# Designing a minibinder against mitochondrial thioredoxin

A bulky tryptophan sits just ahead of the active-site cysteines of mitochondrial thioredoxin, a small redox protein. The binder, a 79-residue minibinder, starts out facing this ring, nearby strands and the target's N-terminal helix.

Target: MAQRLALRRLLALGRRPLPLGPRPLASQGLPGRAFGSSAIRGSAFNVQDGGDFQERVVNSPKPVVVDFHAQWCGPCKILGPRLEKMVAKQDGKVVMAKVDIDDHTDLAIEYEVSAVPTVLAMKNGDVVDKFVGIKDEDQLEAFLKKLIGA

Starting binder: QRYRAALVRYHDGKLYTVLIDEDGRMHYFLDGREQPYPGNIESTILIRVDPSESDESILERIRRAGEENPNVPLRLVPQ

Co-folded model of the target and the binder:
């Protein structure tokens, strides 16, 4: 009884409709220039749709780290900013793409993302490396340098 | 207390619930009673469910994933 009730509540919460949350700044025009450095918009972006992913990740001339995350994912809130900081230090040699798995279920399925956070390293449209969970700055630096070829 | 998400952890025959508040804090429960937080959570496993999948099938998948990953919460997500 209690286990079944807990499951029903969990299923209901997991199936919530989403039209959540205007994007923090895209709708208001507040720019990402608060970070300010490597590109005018910085070295990270949020994937908008499959075409955006195709153009800016799969067809990217640069290596891309793809951060699969969710708004409810506590560990993602630690990893995301940390990874973004480390990417910004690479002088534009690598780009960070952020994919919300609740907004892009198809991409999460296509790339076989079975946990969050999951980070893929992509080069020339291919996944060349992957990790799951939180990493510290030294681990992230090593991951990025391997991807860039340093 | 408002919660924006729920996770489960199936461990040692027990189904724990993790409720995530709007600040991202995790509240850990067994049988409706809040428990001490069991430790650091570094990831969450996704259990992709079809709308037609039975509760019994979903519970078995949760049990199996929990046995294979005893310290990792699980999130049911649509397929």
């Amino acid at each position: 009884m209690a286990q079944r009730l807990a499951l029903r509540r969990l299923l209901a919460l997991g199936r919530r409709p989403l039209p959540l949350g205007p994007r923090p700044l895209a709708s208001q025009g507040l720019p990402g220039r608060a970070f300010g450095s490597s590109a005018i918009r910085g070295s990270a972006f949020n994937v908008q749709d499959g075409g955006d992913f195709q153009e800016r990740v799969v067809n990217s001339p640069k290596p891309v780290v793809v951060d699969f995350h969710a708004q409810w994912c506590g560990p993602c809130k630690i990893l995301g900013p940390r990874l973004e900081k480390m990417v910004a230090k690479q002088d534009g040699k690598v780009v960070m793409a952020k994919v919300d798995i609740d907004d892009h279920t198809d991409l999460a399925i296509e790339y076989e993302v079975s946990a969050v956070p999951t980070v893929l390293a992509m080069k020339n449209g291919d996944v060349v490396d992957k990790f799951v969970g939180i990493k510290d700055e030294d681990q992230l630096e090593a991951f990025l340098k391997k991807l860039i070829g340093a | 207390q408002r919660y924006r998400a729920a996770l489960v952890r199936y461990h040692d025959g027990k189904l724990y619930t993790v409720l995530i508040d709007e600040d991202g804090r995790m509240h850990y429960f067994l049988d409706g009673r809040e428990q001490p937080y069991p430790g650091n959570i570094e990831s969450t496993i996704l259990i992709r469910v079809d709308p037609s999948e039975s509760d019994e099938s979903i519970l078995e998948r949760i049990r199996r994933a929990g046995e294979e990953n005893p310290n990792v919460p699980l999130r049911l997500v649509p397929q």

All structures and outcomes here are model predictions, plausible but untested by experiment. Each round is compared with the reference, the best design so far. Residues belong to the binder unless marked as the target's.

## Round 1

Isoleucine goes in place of Val49, which grazes target Arg15, and tyrosine in place of Asp55, which grazes target Leu7 and Arg8. Predicted affinity decreases sharply. No reliable pose emerges, so the cause is uncertain, though losing an acid near arginines may matter.

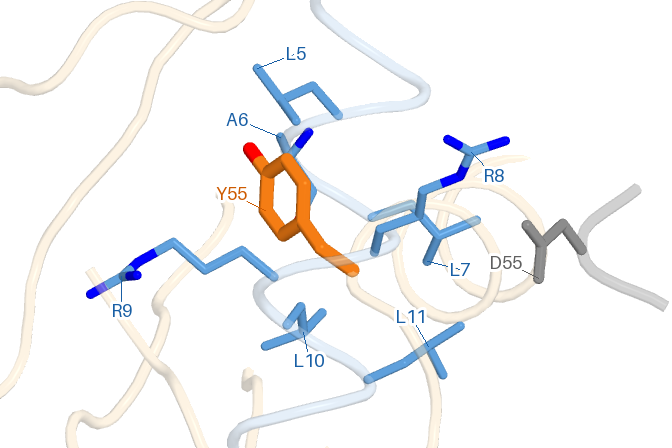
Tyrosine in place of Asp55, overlaid on the earlier pose near target Leu7 and Arg8, with the old side chain gray, the new orange and the target blue. Throughout, dashed lines are the polar contacts of just the one model drawn; only those that persist from model to model count as bonds in the text.

## Round 2

This round puts asparagine in place of Arg4 and leucine in place of Arg75. Arg4 hydrogen-bonds to the backbone of target Gln71, near the like-charged target Lys77, while Arg75 rests on target Gly14 and Trp72. The variant is predicted to bind far worse and cannot be placed with confidence. Perhaps the shorter side chains fail to reach those partners.

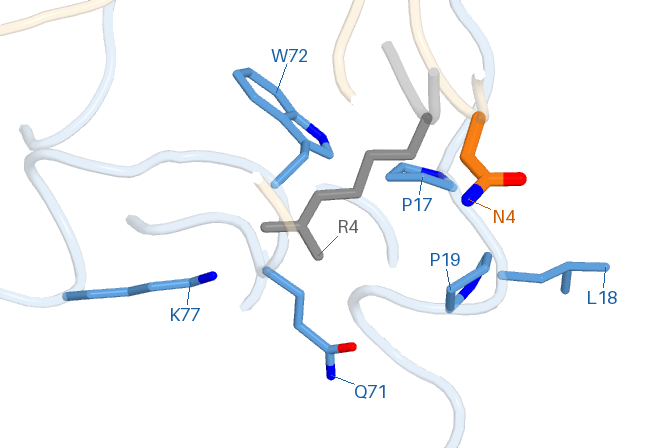
Asparagine in place of Arg4, near target Gln71, Trp72 and Lys77.

## Round 3

Proline goes in place of Ala5, which lies against target Trp72, and aspartate in place of Gly39, a loop residue with no lasting contact. Predicted affinity increases, and both substitutions enter the reference.

The pose shifts, bringing Pro5 against target Arg9 and Leu10, while Asp39 stays uninvolved. Tyr3 and Leu15 gain backbone hydrogen bonds to target Arg9 and Gln3 respectively, and Leu15 meets target Leu7. Arg4 loses both its hydrogen bond and its awkward proximity to target Lys77. Proline's rigid, nonpolar ring may suit the target helix, but its effect is not isolated.

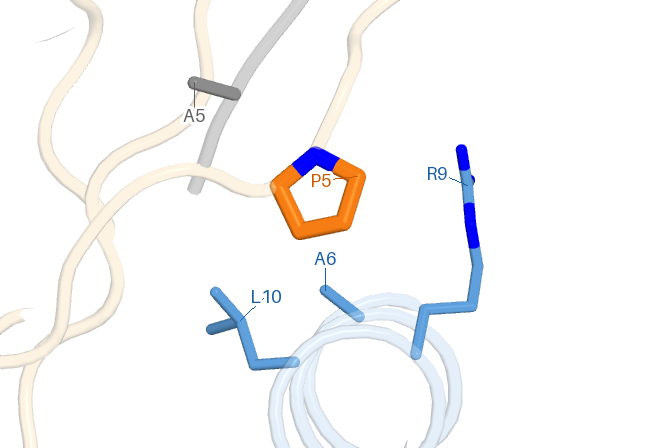
Proline in place of Ala5 beside target Arg9 and Leu10, with the old binder overlaid on the new pose.

## Round 4

The substitutions are methionine in place of Ile20, leucine in place of Met26 and glutamine in place of Glu42. Ile20 now only brushes target Trp72, Met26 packs against it, and Glu42 lies on target Ile134, sharing a backbone hydrogen bond. This design is predicted to bind better, so all three carry forward.

Met20 settles onto the tryptophan as Leu26 draws back, and Gln42 keeps the old contacts. Thr17 gains target Leu10, while Pro78 loses target Leu18. Flexible methionine may reach the ring better than branched isoleucine, though the credit cannot be divided.

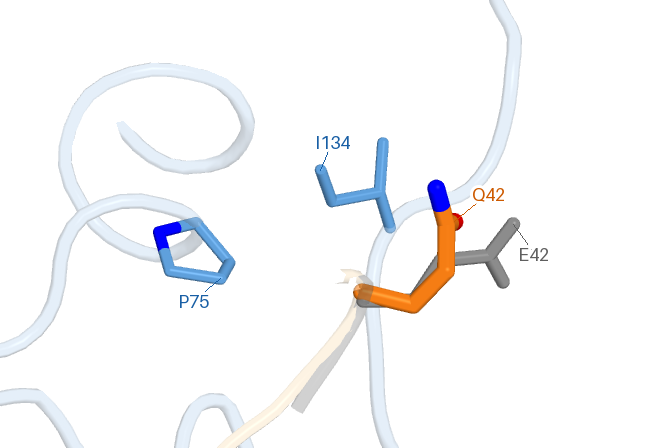
Glutamine in place of Glu42, with target Pro75 and Ile134.

## Round 5

Next come glutamine in place of Gly24, asparagine in place of Asp31 and leucine in place of Pro78. The old residues lightly touch target Lys77, target Gln3 and the stretch around target Gly14, respectively. The result is a large decrease in predicted affinity.

Gln24 makes a backbone hydrogen bond to target Lys77, Leu78 leans on target Arg15, and Asn31 has no steady partner. Pro5, Leu15 and Val49 each lose packing at the N-terminal region, which may outweigh the gains.

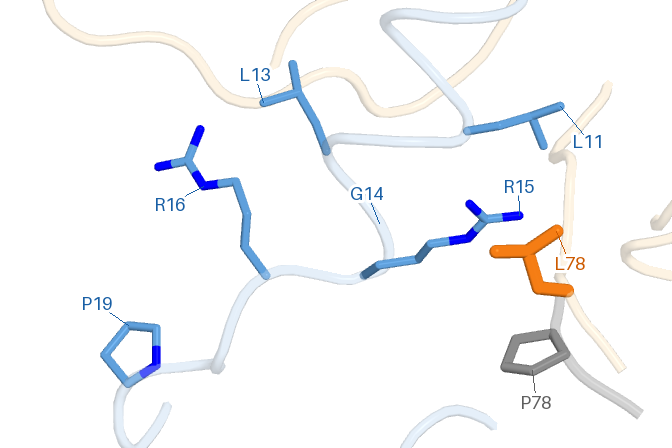
Leucine in place of Pro78, near target Gly14, Arg15 and Arg16.

## Round 6

Alanine goes in place of Tyr16, glutamine in place of Val49 and valine in place of Pro78. Tyr16 skims target Gln3, Val49 sits on target Gly14, and Pro78 skims the same region. The model predicts much worse binding.

Ala16 and Val78 make no lasting contact, Gln49 only grazes target Arg15, and Glu53 loses its backbone hydrogen bond to that arginine. Valine may fit against target Gly14 better than a longer, polar side chain.

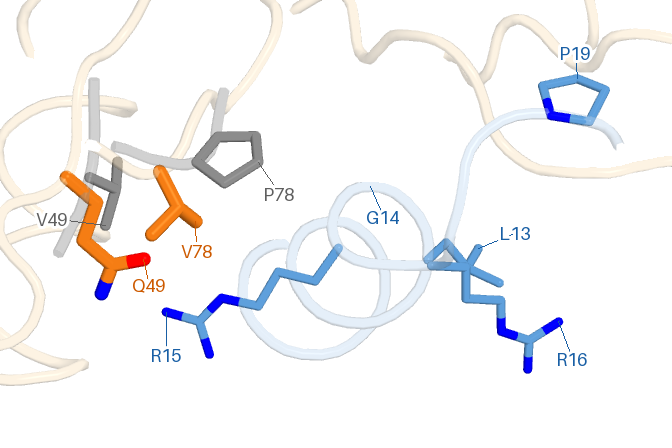
Valine in place of Pro78 and glutamine in place of Val49, near target Gly14 and Arg15.

## Round 7

Here tyrosine goes in place of Leu30, which has no steady target contact, and alanine in place of Val49, which covers target Gly14. Predicted affinity decreases.

Neither new residue holds on to the target. Leu26 and Leu76 gain packing, but Pro5 and Thr17 leave target Leu10. Larger, polar and smaller replacements for Val49 have all appeared in losing variants, suggesting a size-specific fit, although none is tested alone.

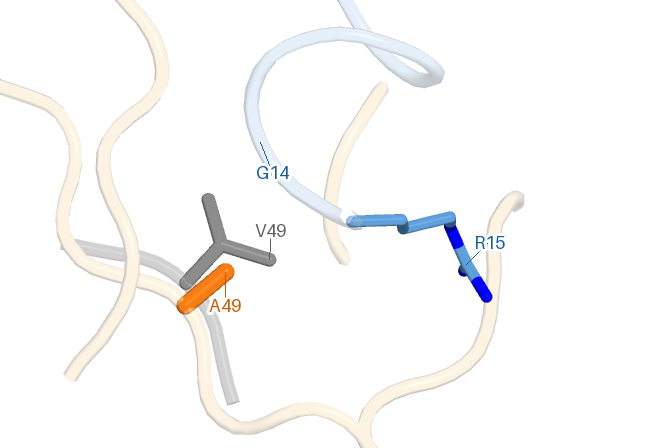
Alanine in place of Val49, beside target Gly14 and Arg15.

## Round 8

This variant has lysine in place of Leu15 and tryptophan in place of Tyr16. Leu15 packs against target Leu7 and makes a backbone hydrogen bond to target Gln3, which Tyr16 brushes. It is predicted to bind far worse.

The pose moves and neither new residue keeps a contact. Pro5 leaves the target helix and Leu7 leaves target Trp72. Lysine probably makes a poor partner for a leucine on an arginine-rich helix.

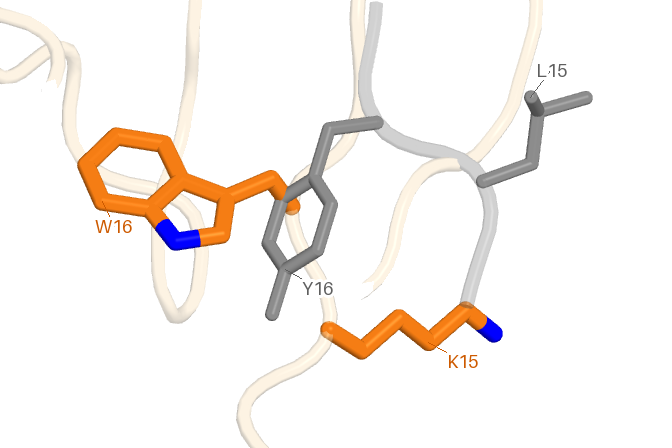
Lysine in place of Leu15 and tryptophan in place of Tyr16, with the old binder overlaid on the new pose.

## Round 9

Asparagine goes in place of Gly32, which grazes target Gln3, and lysine in place of Leu46. That leucine nestles among target Trp72, Ile101, Val113 and Ser114, pairing its backbone with the serine's. Predicted affinity decreases steeply, and the model finds no dependable pose. Burying a charge in this largely hydrophobic pocket is the likeliest explanation.

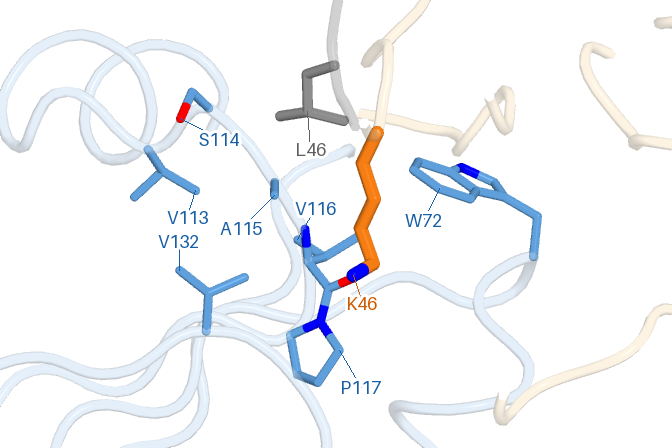
Lysine in place of Leu46, overlaid on the earlier pose near target Trp72, Val113 and Ser114.

## Round 10

The substitutions are leucine in place of Ile41, which rests on target Pro75, and lysine in place of Arg75, which rests on target Trp72. Together they are predicted to bind much worse.

Lys75 still reaches the ring, but Leu41 only skims the proline, and Gln42 and Val49 lose packing. Isoleucine's branching or arginine's flat guanidinium group may matter, though the contacts hardly explain so large a drop.

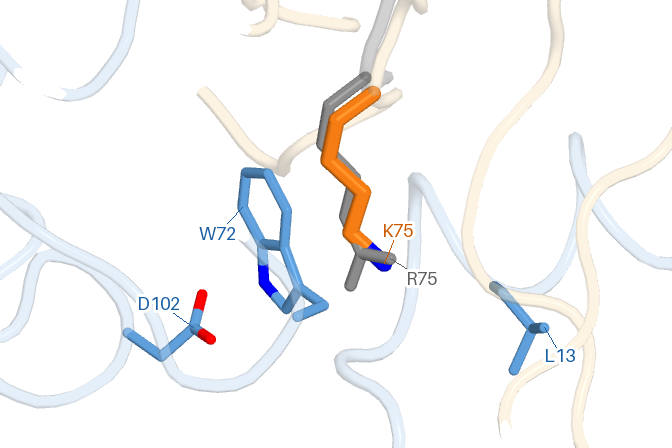
Lysine in place of Arg75, near target Leu13, Trp72 and Asp102.

## Round 11

Alanine goes in place of Asp55, serine in place of Val77 and alanine in place of Pro78. Asp55 now lies against target Leu11 and forms a salt bridge with target Arg15, while the other two brush target Gly14. The design is predicted to bind worse.

Ala78 gains a backbone hydrogen bond to that glycine and Ser77 still brushes it. Ala55 loses the salt bridge and most of its packing, plausibly the greater cost.

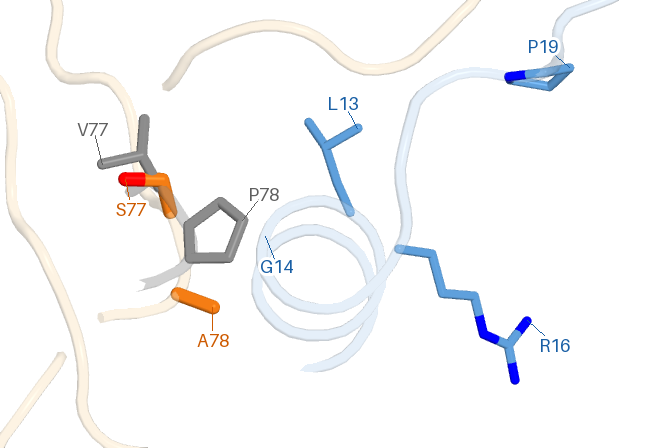
Alanine in place of Pro78 and serine in place of Val77, near target Gly14 and Arg16.

## Round 12

This round puts valine in place of Thr44 and leucine in place of Ile47. Thr44 packs against target Trp72 and pairs its backbone with target Val116, whereas Ile47 has no steady contact. Predicted affinity increases, making this the new reference.

Val44 keeps those interactions and adds target Cys73, while Leu47 stays uninvolved. Leu26 returns to the tryptophan and Arg75 gains target Leu13, though Arg48 leaves target Ile109. Exchanging a hydroxyl for a methyl preserves the shape and probably suits this nonpolar spot.

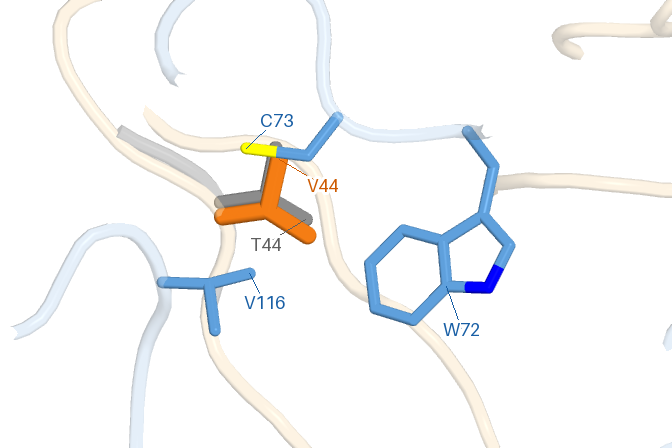
Valine in place of Thr44, beside target Trp72, Cys73 and Val116.

## Round 13

Arginine goes in place of Met20, which lies against target Gln71 and Trp72, and phenylalanine in place of Leu76, which contacts target Leu11. Binding is predicted to be far worse.

Phe76 spreads across target Leu7, Leu10 and Leu11, but Arg20 leaves the tryptophan, and Tyr3 and Gly24 lose backbone hydrogen bonds. Wider contact on the helix apparently cannot offset those losses.

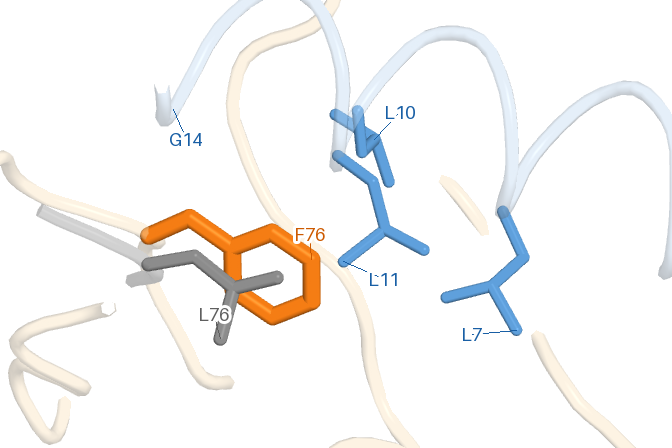
Phenylalanine in place of Leu76, near target Leu7, Leu10 and Leu11.

## Round 14

The changes are aspartate in place of Leu26, leucine in place of Ser43 and isoleucine in place of Asp55. Leu26 covers target Trp72, Ser43 skims target Val132 and its neighbors, and Asp55 holds target Leu11 and Arg15. Predicted affinity decreases greatly.

Leu43 packs against the valine and Ile55 turns to target Arg8, while Asp26 loses the ring. Glu56 gains a salt bridge with target Arg4, but the one to target Arg15 disappears. Losing it, along with nonpolar cover on the tryptophan, likely hurts.

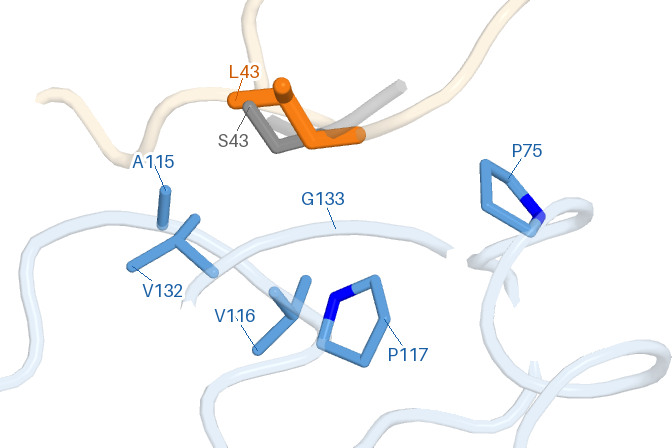
Leucine in place of Ser43, near target Val116, Pro117 and Val132.

## Round 15

Serine goes in place of Leu15, histidine in place of Val44 and isoleucine in place of Leu76. The old residues contact target Leu7, target Trp72 and Cys73, and target Leu11, respectively. This combination is predicted to bind much worse.

Ser15 trades the leucine for a hydrogen bond to target Gln3, and Ile76 keeps its partner. His44 retains valine's contacts and adds target Pro75, but Leu7 comes off target Trp72. The larger ring may crowd that area.

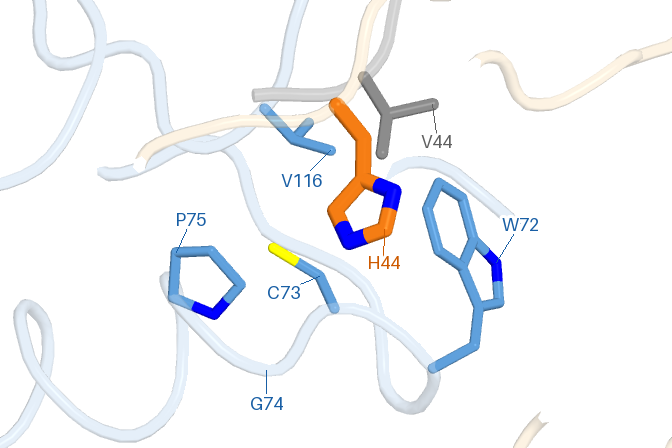
Histidine in place of Val44, near target Trp72, Cys73 and Pro75.

## Round 16

This round has alanine in place of Pro5, valine in place of Ile58 and arginine in place of Pro78. Pro5 rests on target Arg9 and Leu10, Ile58 on target Leu11, and Pro78 on target Arg16 and Leu18. Predicted affinity decreases heavily, with no trustworthy pose. Reduced packing on the helix and a positive charge near target arginines could both contribute.

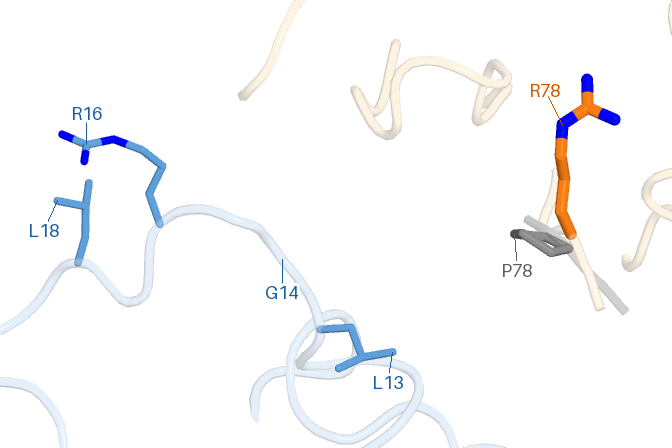
Arginine in place of Pro78, near target Arg16 and Leu18.

## Round 17

Phenylalanine goes in place of Tyr3, arginine in place of Val44 and phenylalanine in place of Leu76. Tyr3 makes a backbone hydrogen bond to target Arg9, Val44 sits against target Trp72 and Cys73, and Leu76 meets target Leu11. The variant is predicted to bind far worse, and its placement is uncertain. A long, charged residue at the snug position 44 is a plausible cause.

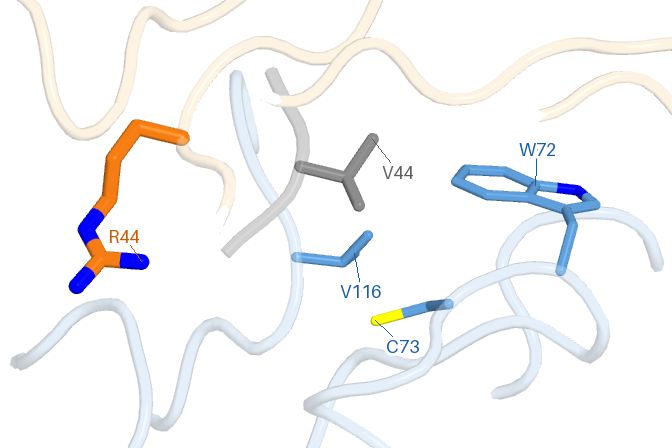
Arginine in place of Val44, overlaid on the earlier pose near target Trp72, Cys73 and Val116.

## The best design

The round 12 design finishes on top, with a confidently modeled interface and far better predicted binding than the start. It carries Pro5, Met20, Leu26, Asp39, Gln42, Val44 and Leu47.

Final binder: QRYRPALVRYHDGKLYTVLMDEDGRLHYFLDGREQPYPDNIQSVILLRVDPSESDESILERIRRAGEENPNVPLRLVPQ

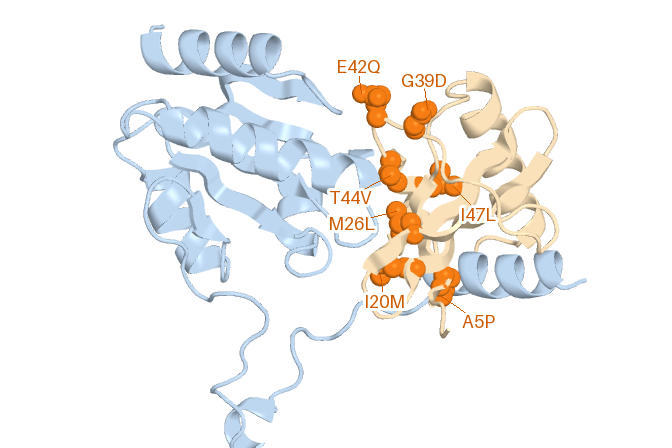
The final complex, with the target pale blue, the binder pale orange and the changed side chains as orange spheres.

## What this target wants

The predictions favor nonpolar cover around target Trp72 from Leu7, Met20, Leu26, Val44 and Leu46, with Arg75 alongside. Position 44 does best small and branched, and position 46 sits in a pocket suited to leucine. The backbones of Gln42, Val44 and Leu46 hydrogen-bond to target Ile134, Val116 and Ser114, respectively.

On the target's N-terminal helix, the favored partners are Pro5, Leu15, Ile58 and Leu76 against the leucines, Val49 against target Gly14, and an acid at position 55 for target Arg15. Pro78 rests on the loop just beyond.

The predictions argue against charges at positions 15, 20, 26, 44 and 46, and against extra bulk or hydrogen bonds gained at the cost of existing packing. Because every round combines substitutions, these preferences are firmer as a pattern than at any single position.